# A helical minibinder against a bacterial flavodoxin-like domain

The binder covers a largely hydrophobic helix on this bacterial flavodoxin-like domain-containing protein, together with the neighbouring loops and strand ends. All structures and binding effects here are computed, not measured.

Target sequence: MEKEQKVQVIFYSRTGKTKTVAKTISETLGCDMQEIKDLKDRSGIRGFISGMIDVRKKPITAISPKVVVLKDYDLLFIGSPIWGMKFAPAITTFLNSTNFKGKKIVFFVTTSAHMKKTVFDEYSELIYTKGGEVIGNFFIKTIWKDSNEIKEEAKKILAENLDKWIQRLKKK

The starting binder has three helices and 63 residues: DDDDEELKEALIKEFARKLKEASGGGDDSEKESVAKIMKIAEELEKEFGLPFLKSVALDFLIN

Co-folded model of the target and the binder:
């Protein structure tokens, strides 16, 4: 049997919007999916204020799983909501604690409103220092959209970009 | 460092107080609830001098 894919989707989601995008990628590509849990309570007003402070001060949080086994995958889709122009603490913790040697990454994020693509730059540099390479990124504005609208937008982005990303994966 | 924790607790306390004052009995639509929270965040931006609070509040509510 020929080995045809080595793709995984890894993500954190608080409200389910990022999870919808992750599931769409997994279903479209027929690939594995791993959710990262934030073990800190992110609910309510206290969670909101704490989250804002955490993302500004190089956040560290307890996550589950603590280790994601990457050896079987060549391409990783890594997803997060955007909070205050930063990835969520659970994903920042995951990135900082992981060796990405030989891995290619596509970042995806969900946003409430306008986002400058330069938000990805610091995380692309982090991946590089961890031995990986970011070969693509995208974002979806999710405000007032239902799950079906988010799913359709993600499908469109994949249809427009996946061939390009696969070509980048094969080169090097 | 003590200042950060005092600021955090003051923000939490004031946010909770303003939200309680704005509650009309809990029958608000999602959009009405978001609008109330965003108005509170705007007020606290001015009171505490934190110009990013409103945008982060929206991020947290939506995603």
């Amino acid at each position: 049997m020929e080995k045809e894919q080595k793709v995984q989707v890894i993500f954190y989601s608080r409200t389910g919007k990022t999870k919808t995008v992750a599931k769409t990628i997994s279903e479209t590509l027929g690939c594995d999916m791993q959710e990262i849990k934030d073990l800190k309570d992110r609910s309510g007003i206290r969670g909101f204020i704490s989250g804002m402070i955490d993302v500004r001060k190089k956040p560290i949080t307890a996550i589950s799983p603590k280790v994601v086994v990457l050896k079987d995958y060549d391409l990783l889709f890594i997803g997060s909501p955007i909070w205050g122009m930063k990835f969520a603490p659970a994903i920042t913790t995951f990135l900082n604690s992981t060796n990405f040697k030989g891995k290619k990454i596509v970042f995806f994020v969900t946003t409430s409103a306008h986002m400058k693509k330069t938000v990805f730059d610091e995380y692309s540099e982090l991946i590089y220092t961890k031995g990986g390479e970011v070969i693509g990124n995208f974002f979806i504005k999710t405000i007032w959209k239902d799950s079906n609208e988010i799913k359709e937008e993600a499908k469109k982005i994949l249809a427009e970009n996946l061939d390009k990303w696969i070509q980048r994966l094969k080169k090097k | 460092d003590d200042d950060d924790e005092e600021l955090k607790e003051a923000l939490i306390k004031e946010f909770a107080r303003k939200l309680k004052e704005a509650s009309g009995g809990g029958d608000d639509s999602e959009k009405e609830s978001v609008a109330k929270i965003m108005k509170i965040a705007e007020e606290l931006e001015k009171e505490f001098g934190l110009p990013f609070l409103k945008s982060v509040a929206l991020d947290f509510l939506i995603n």

## Helix 3 and the C-terminus

The first mutant carries p.Phe52Trp, and its predicted association with the target is favored over the starting design. The indole keeps contact with target Met52 and Arg56 and adds Ile53, probably by covering more of that helix. This becomes the running best.

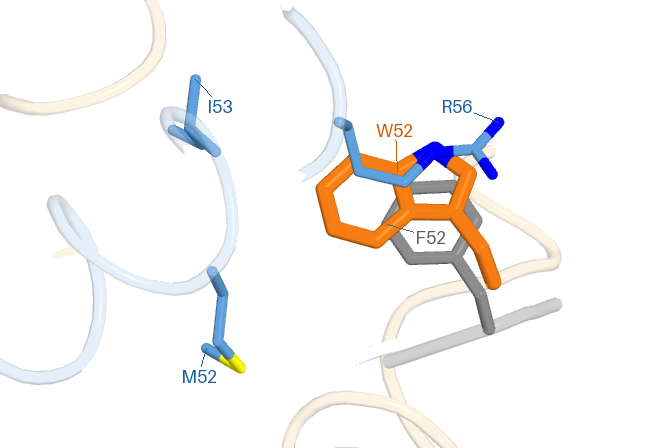
p.Phe52Trp beside target Met52, Ile53 and Arg56, with the old side chain gray, the new one orange and the target blue. The close-ups each come from a single predicted structure, whose polar contacts are dashed; the description keeps to bonds found in a majority of the models.

In silico, p.Val34Ile, p.Phe60Val, p.Ile62Val and p.Asn63Thr together should raise affinity. Binder Thr63 gives up the asparagine's side-chain hydrogen bonds to target Thr110 and Thr142, but bonds to Trp83 and packs against Pro81. Binder Val60 still meets target Phe48 and Trp83, and positions 34 and 62 keep their packing partners. The smaller residues may seat the C-terminus better, and all four substitutions carry forward.

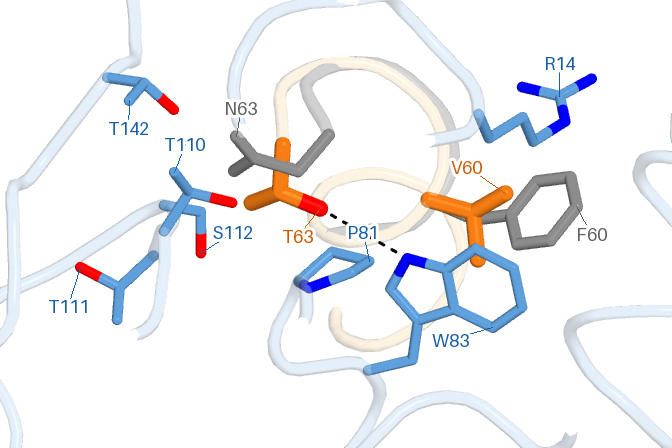
p.Asn63Thr and p.Phe60Val, with target Arg14, Pro81, Trp83 and Thr110.

With p.Leu7Glu, p.Val60Phe, p.Val62Leu and p.Thr63Asn, the modelled grip loosens sharply. Binder Glu7 trades packing on target Ile53 for a salt bridge to Lys57, while Asn63 loses target Pro81 and Trp83. Binder Phe60 touches more of the target than valine does, so extra contact alone is evidently not enough.

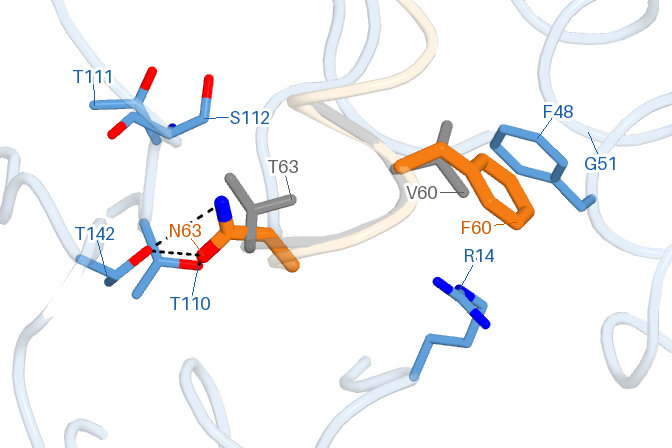
p.Thr63Asn and p.Val60Phe, with target Arg14, Phe48, Thr110 and Thr142.

## Facing the target helix and its flanking loops

Predicted affinity for the p.Lys8Ile, p.Ala57Gly mutant falls steeply, and no reliable pose emerges. The pair removes binder Lys8's salt bridge to target Asp54 and the Ala57 methyl that rests on target Phe48 and Met52. Either loss could matter.

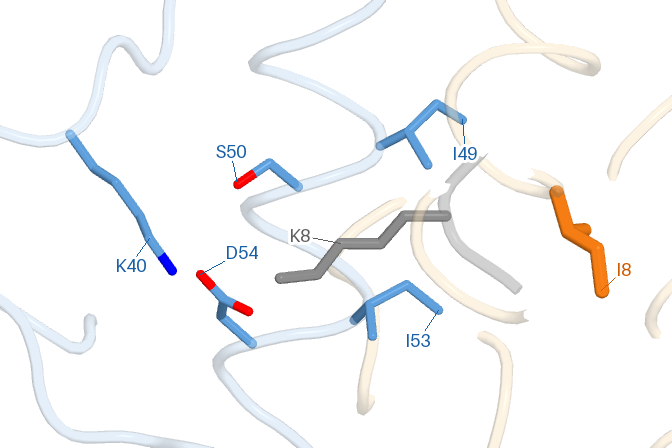
p.Lys8Ile laid onto the earlier pose, near target Lys40, Ile53 and Asp54.

Swapped into the running best, p.Ala16Gln, p.Lys31Met, p.Leu58Ala and p.Asp59Glu are predicted to impair binding badly, leaving the pose unresolved. In the running best, binder Leu58 lies against target Ser112 and Ile143, and Asp59 hydrogen-bonds to Ser112 and the Gly84 backbone. Trimming one and lengthening the other could disturb both interactions.

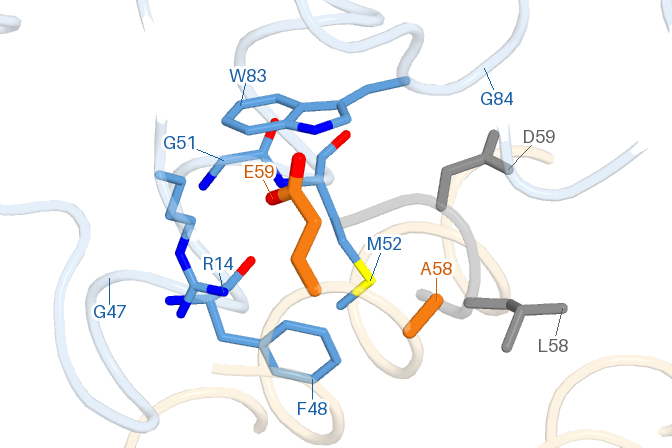
p.Asp59Glu and p.Leu58Ala laid onto the earlier pose, with target Phe48, Trp83 and Gly84.

The mutant with p.Asp4Gln, p.Phe15His, p.Lys31Arg and p.Leu53Glu is judged a much worse binder in the model, with no dependable placement. Binder Phe15 normally packs against target Phe48 and Ile49, and Leu53 against Met52. Burying polar groups there is plausibly costly.

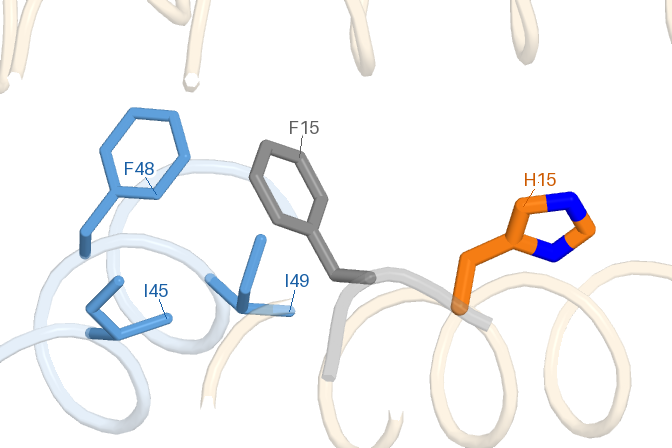
p.Phe15His beside target Ile45, Phe48 and Ile49.

For the binder carrying p.Leu11Tyr and p.Ala16Asn, computed association is strongly disfavored. Binder Tyr11 keeps target Ile49 but shifts from Ile53 to Met52, and binder Leu7 also loses Ile53. Asn16, like alanine, only grazes target Ile45. The ring may fit poorly where leucine sat, though the two substitutions are not separated.

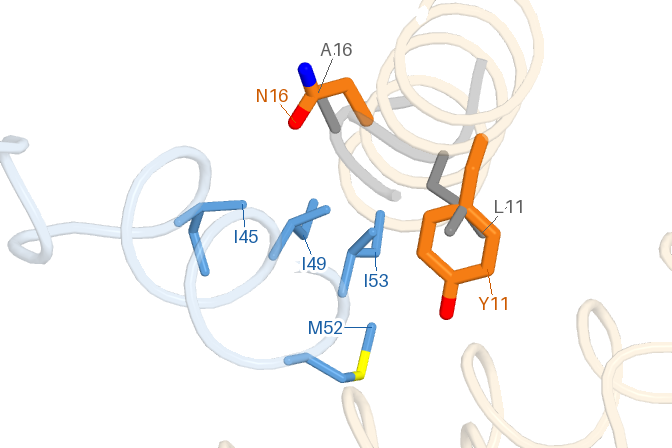
p.Leu11Tyr and p.Ala16Asn, with target Ile45, Ile49, Met52 and Ile53.

In silico, p.Leu7Lys, p.Leu19Phe, p.Leu58Phe and p.Asp59Tyr should greatly lower affinity, and the pose becomes uncertain. Tyrosine is unlikely to reproduce binder Asp59's short-reach hydrogen bonds, and lysine puts a charge where Leu7 met target Ile53.

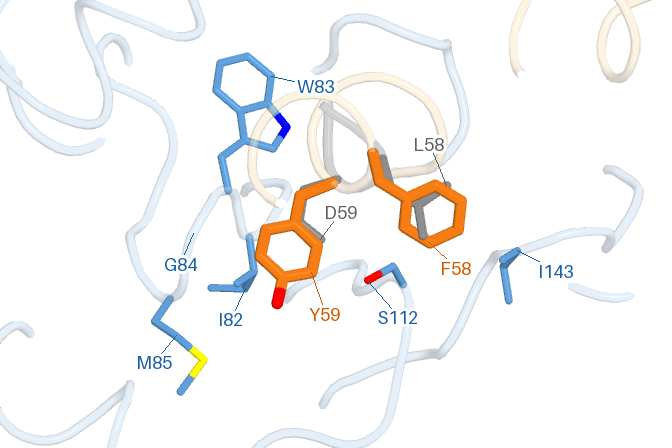
p.Asp59Tyr and p.Leu58Phe, with target Trp83, Gly84, Ser112 and Ile143.

The modelled grip of the p.Leu7Lys, p.Ile12Val, p.Phe15Tyr, p.Asp59Tyr mutant loosens drastically, again without a settled pose. The substitutions at 7 and 59 recur, so suspicion falls on them, although binder positions 12 and 15 both border target Ile49 and may contribute.

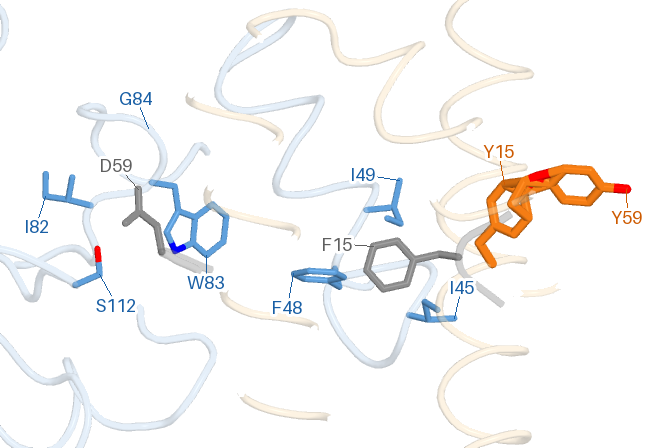
p.Asp59Tyr and p.Phe15Tyr laid onto the earlier pose, with target Phe48, Ile49, Trp83 and Ser112.

With p.Ala57Gly alone, predicted affinity drops sharply and no trustworthy pose remains. Glycine removes the methyl touching target Phe48 and Met52 and tends to destabilize helices. In this background it is enough to account for the earlier result with p.Lys8Ile.

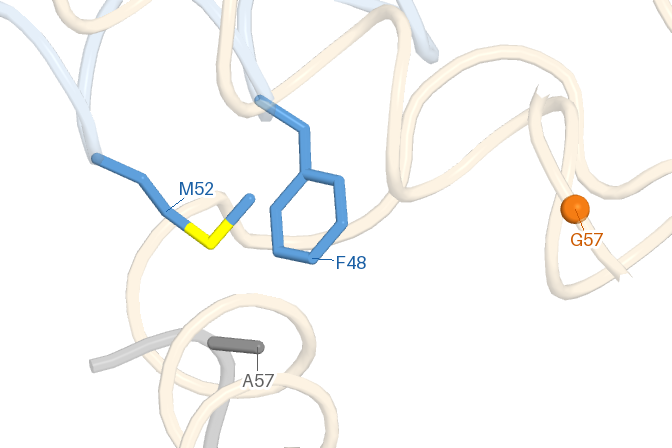
p.Ala57Gly laid onto the earlier pose, beside target Phe48 and Met52.

Introducing p.Trp52Phe, p.Val60Phe, p.Val62Ile and p.Thr63Asn is predicted to impair binding severely. This restores the starting sequence everywhere except Ile34. Binder Phe52 holds only target Arg56, and Asn63 again lacks Pro81 and Trp83, supporting the value of the helix 3 and terminal substitutions as a group.

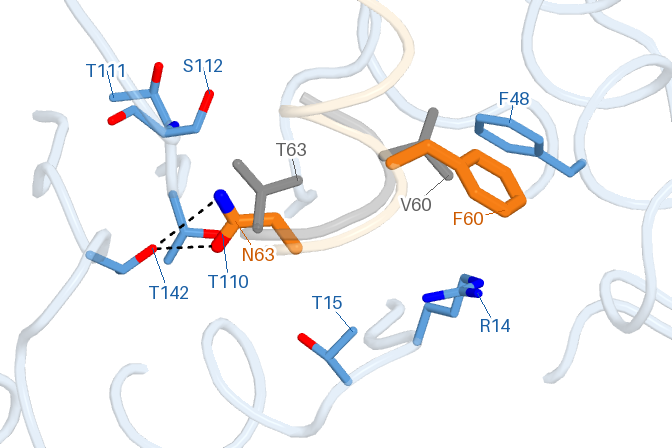
p.Thr63Asn and p.Val60Phe, with target Arg14, Thr15, Phe48 and Thr110.

The p.Asp4Ser, p.Ala16Phe, p.Trp52Glu, p.Val60Asn mutant is computed to bind far worse and cannot be placed reliably. Binder Trp52 and Val60 both cover target Met52, and Val60 also meets Phe48 and Trp83. Polar replacements probably suit neither site.

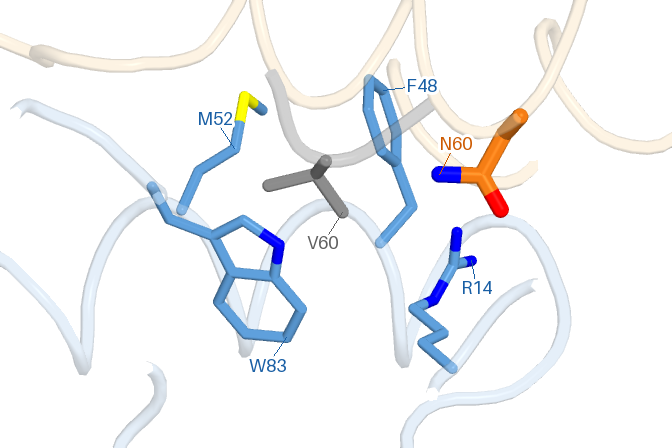
p.Val60Asn laid onto the earlier pose, among target Arg14, Phe48, Met52 and Trp83.

## Helices 1 and 2 and their neighbours

For the binder carrying p.Lys8Ile, p.Lys31Ala, p.Ala41Val and p.Gly49Asn, predicted association is favored over the running best. Binder Ile8 packs on target Ser50 and Ile53, giving up the Asp54 salt bridge but also a like-charge approach to Lys40. Binder Val41 newly reaches target Phe48, Ala31 still touches Trp144, and Asn49 makes no lasting contact. Added nonpolar packing may explain the gain, and all four are kept.

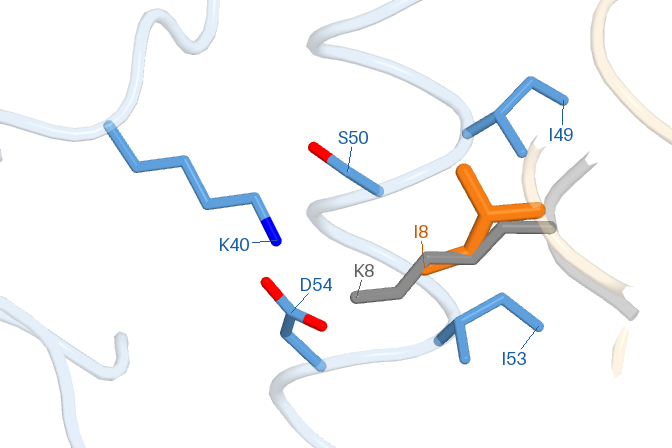
p.Lys8Ile near target Lys40, Ser50, Ile53 and Asp54.

In silico, p.Ala31Met should not appreciably alter affinity. Both side chains pack on target Trp144, so the extra length seems to add little, and alanine stays.

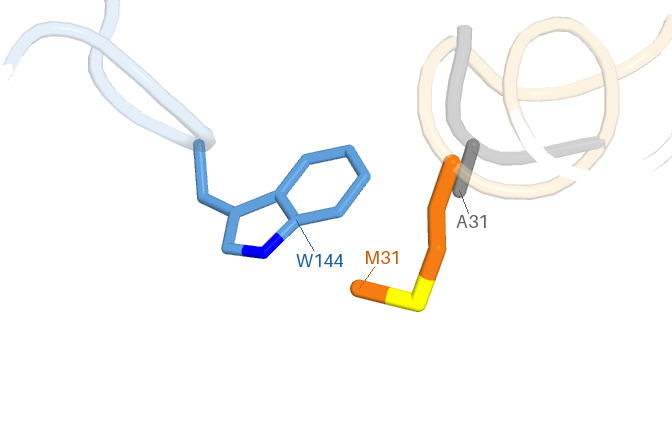
p.Ala31Met against target Trp144.

With p.Leu50Ala and p.Leu58Phe, the modelled grip loosens greatly. Binder Ala50 loses a marginal contact with target Ile53, while Phe58 retains Ser112 and Ile143. Elsewhere, binder Ile8, Leu11 and Asp59 each lose a packing partner, hinting at a shifted fit, but the local contacts hardly explain so large a drop.

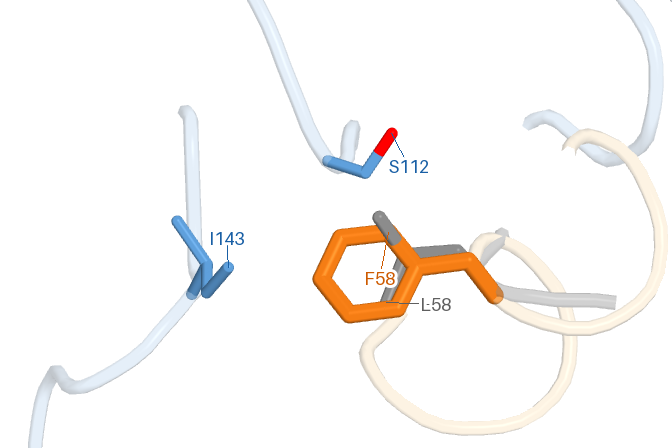
p.Leu58Phe beside target Ser112 and Ile143.

Predicted affinity for the p.Ile8Val, p.Leu11Phe, p.Ile12Glu, p.Leu53Tyr mutant goes down steeply. Binder Glu12 gains a salt bridge to target Arg46, but binder Glu9 loses its own. Val8 no longer reaches target Ser50, and although Tyr53 picks up target Ile53, Phe11 leaves it for Met52, just as tyrosine at 11 did.

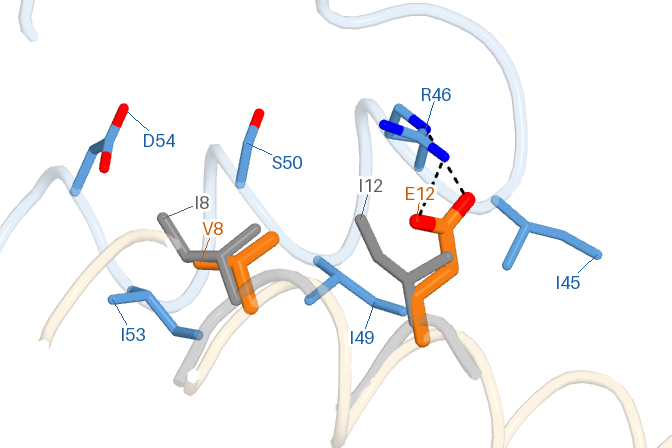
p.Ile8Val and p.Ile12Glu, with target Arg46, Ile49, Ser50 and Ile53.

## Around target Ile45, Phe48, Met52 and Trp83

Swapped into the running best, p.Ala16Val and p.Ala57Gly are predicted to boost binding, and both carry forward. Binder Val16 packs properly against target Ile45, while Gly57 only brushes Phe48 and Met52. Binder Val60 and Thr63 gain contact with target Met52 and Ser112, respectively. Since this glycine was so damaging earlier, its effect appears to depend on context. Val16 or the intervening substitutions, such as Val41 against target Phe48, may compensate.

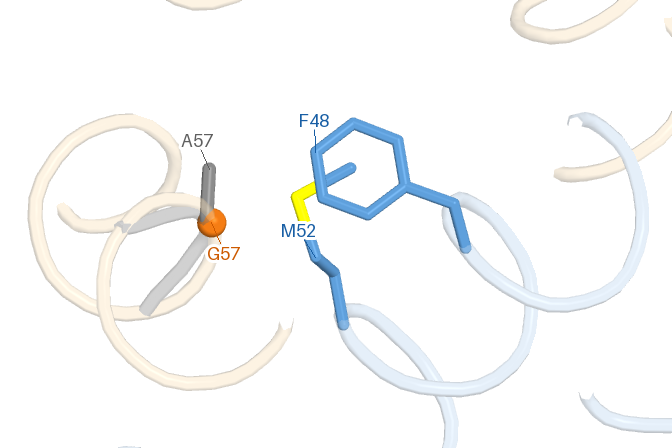
p.Ala57Gly beside target Phe48 and Met52.

The p.Ala31Val, p.Asp59Ser mutant is judged to bind much worse in the model, with no convincing pose. Binder position 31 has tolerated varied side chains, so the likelier cause is losing the Asp59 carboxylate that bonds to target Gly84 and Ser112, though valine is untested alone.

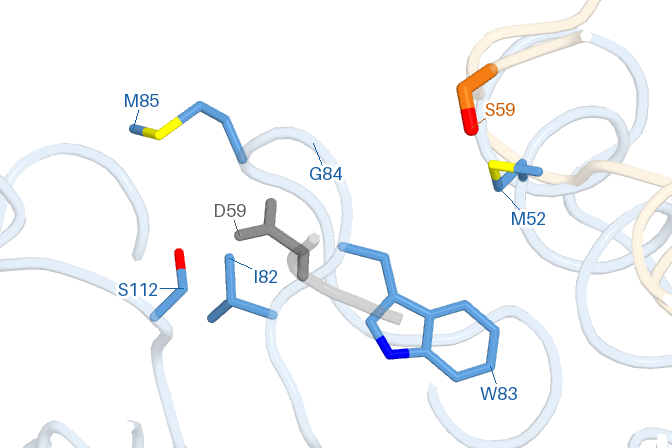
p.Asp59Ser laid onto the earlier pose, with target Ile82, Trp83, Gly84 and Ser112.

For the binder carrying p.Asp1Glu, p.Leu50Met, p.Leu53Tyr and p.Val56Thr, computed association is heavily disfavored and the pose is undetermined. Binder Leu53 and Val56 normally pack on target Met52, where added hydroxyls or bulk may be unwelcome. Positions 1 and 50 have only glancing contacts to lose.

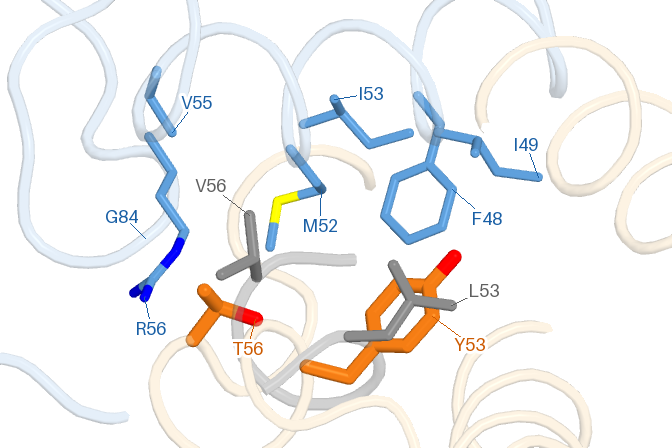
p.Val56Thr and p.Leu53Tyr, with target Met52, Ile53 and Arg56.

## What the target wants

The best design overall is the mutant that adds p.Ala16Val and p.Ala57Gly. It has a confidently modelled interface and is predicted to bind far better than the start.

Final sequence: DDDDEELIEALIKEFVRKLKEASGGGDDSEAESIAKIMKIVEELEKEFNLPWLKSVGLDVLVT

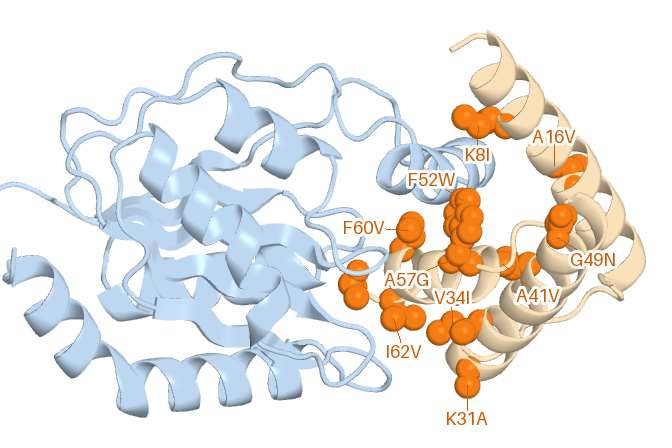
The final complex, with the target pale blue, the binder pale orange and side chains that differ from the start as orange spheres.

The predictions favor nonpolar cover for the target helix from Ile45 to Ile53. The binder supplies it through aliphatic residues at 8, 11, 12, 16, 37, 41, 53 and 56 and the rings of Phe15 and Trp52. At the edge, binder Glu5 and Glu9 pair with target Lys40 and Arg46.

Against the target's loops, the models favor binder Leu58, Asp59 and the compact, beta-branched set of Val60, Val62 and Thr63, whose backbones also hydrogen-bond to the target. Binder position 31, on target Trp144, accepts alanine or methionine about equally.

The predictions argue against replacing binder Asp59, putting aromatics at 11 or 58, and adding polar groups to the hydrophobic face, though this evidence comes from combined substitutions. Glycine at 57 is best avoided without the surrounding packing of the final design.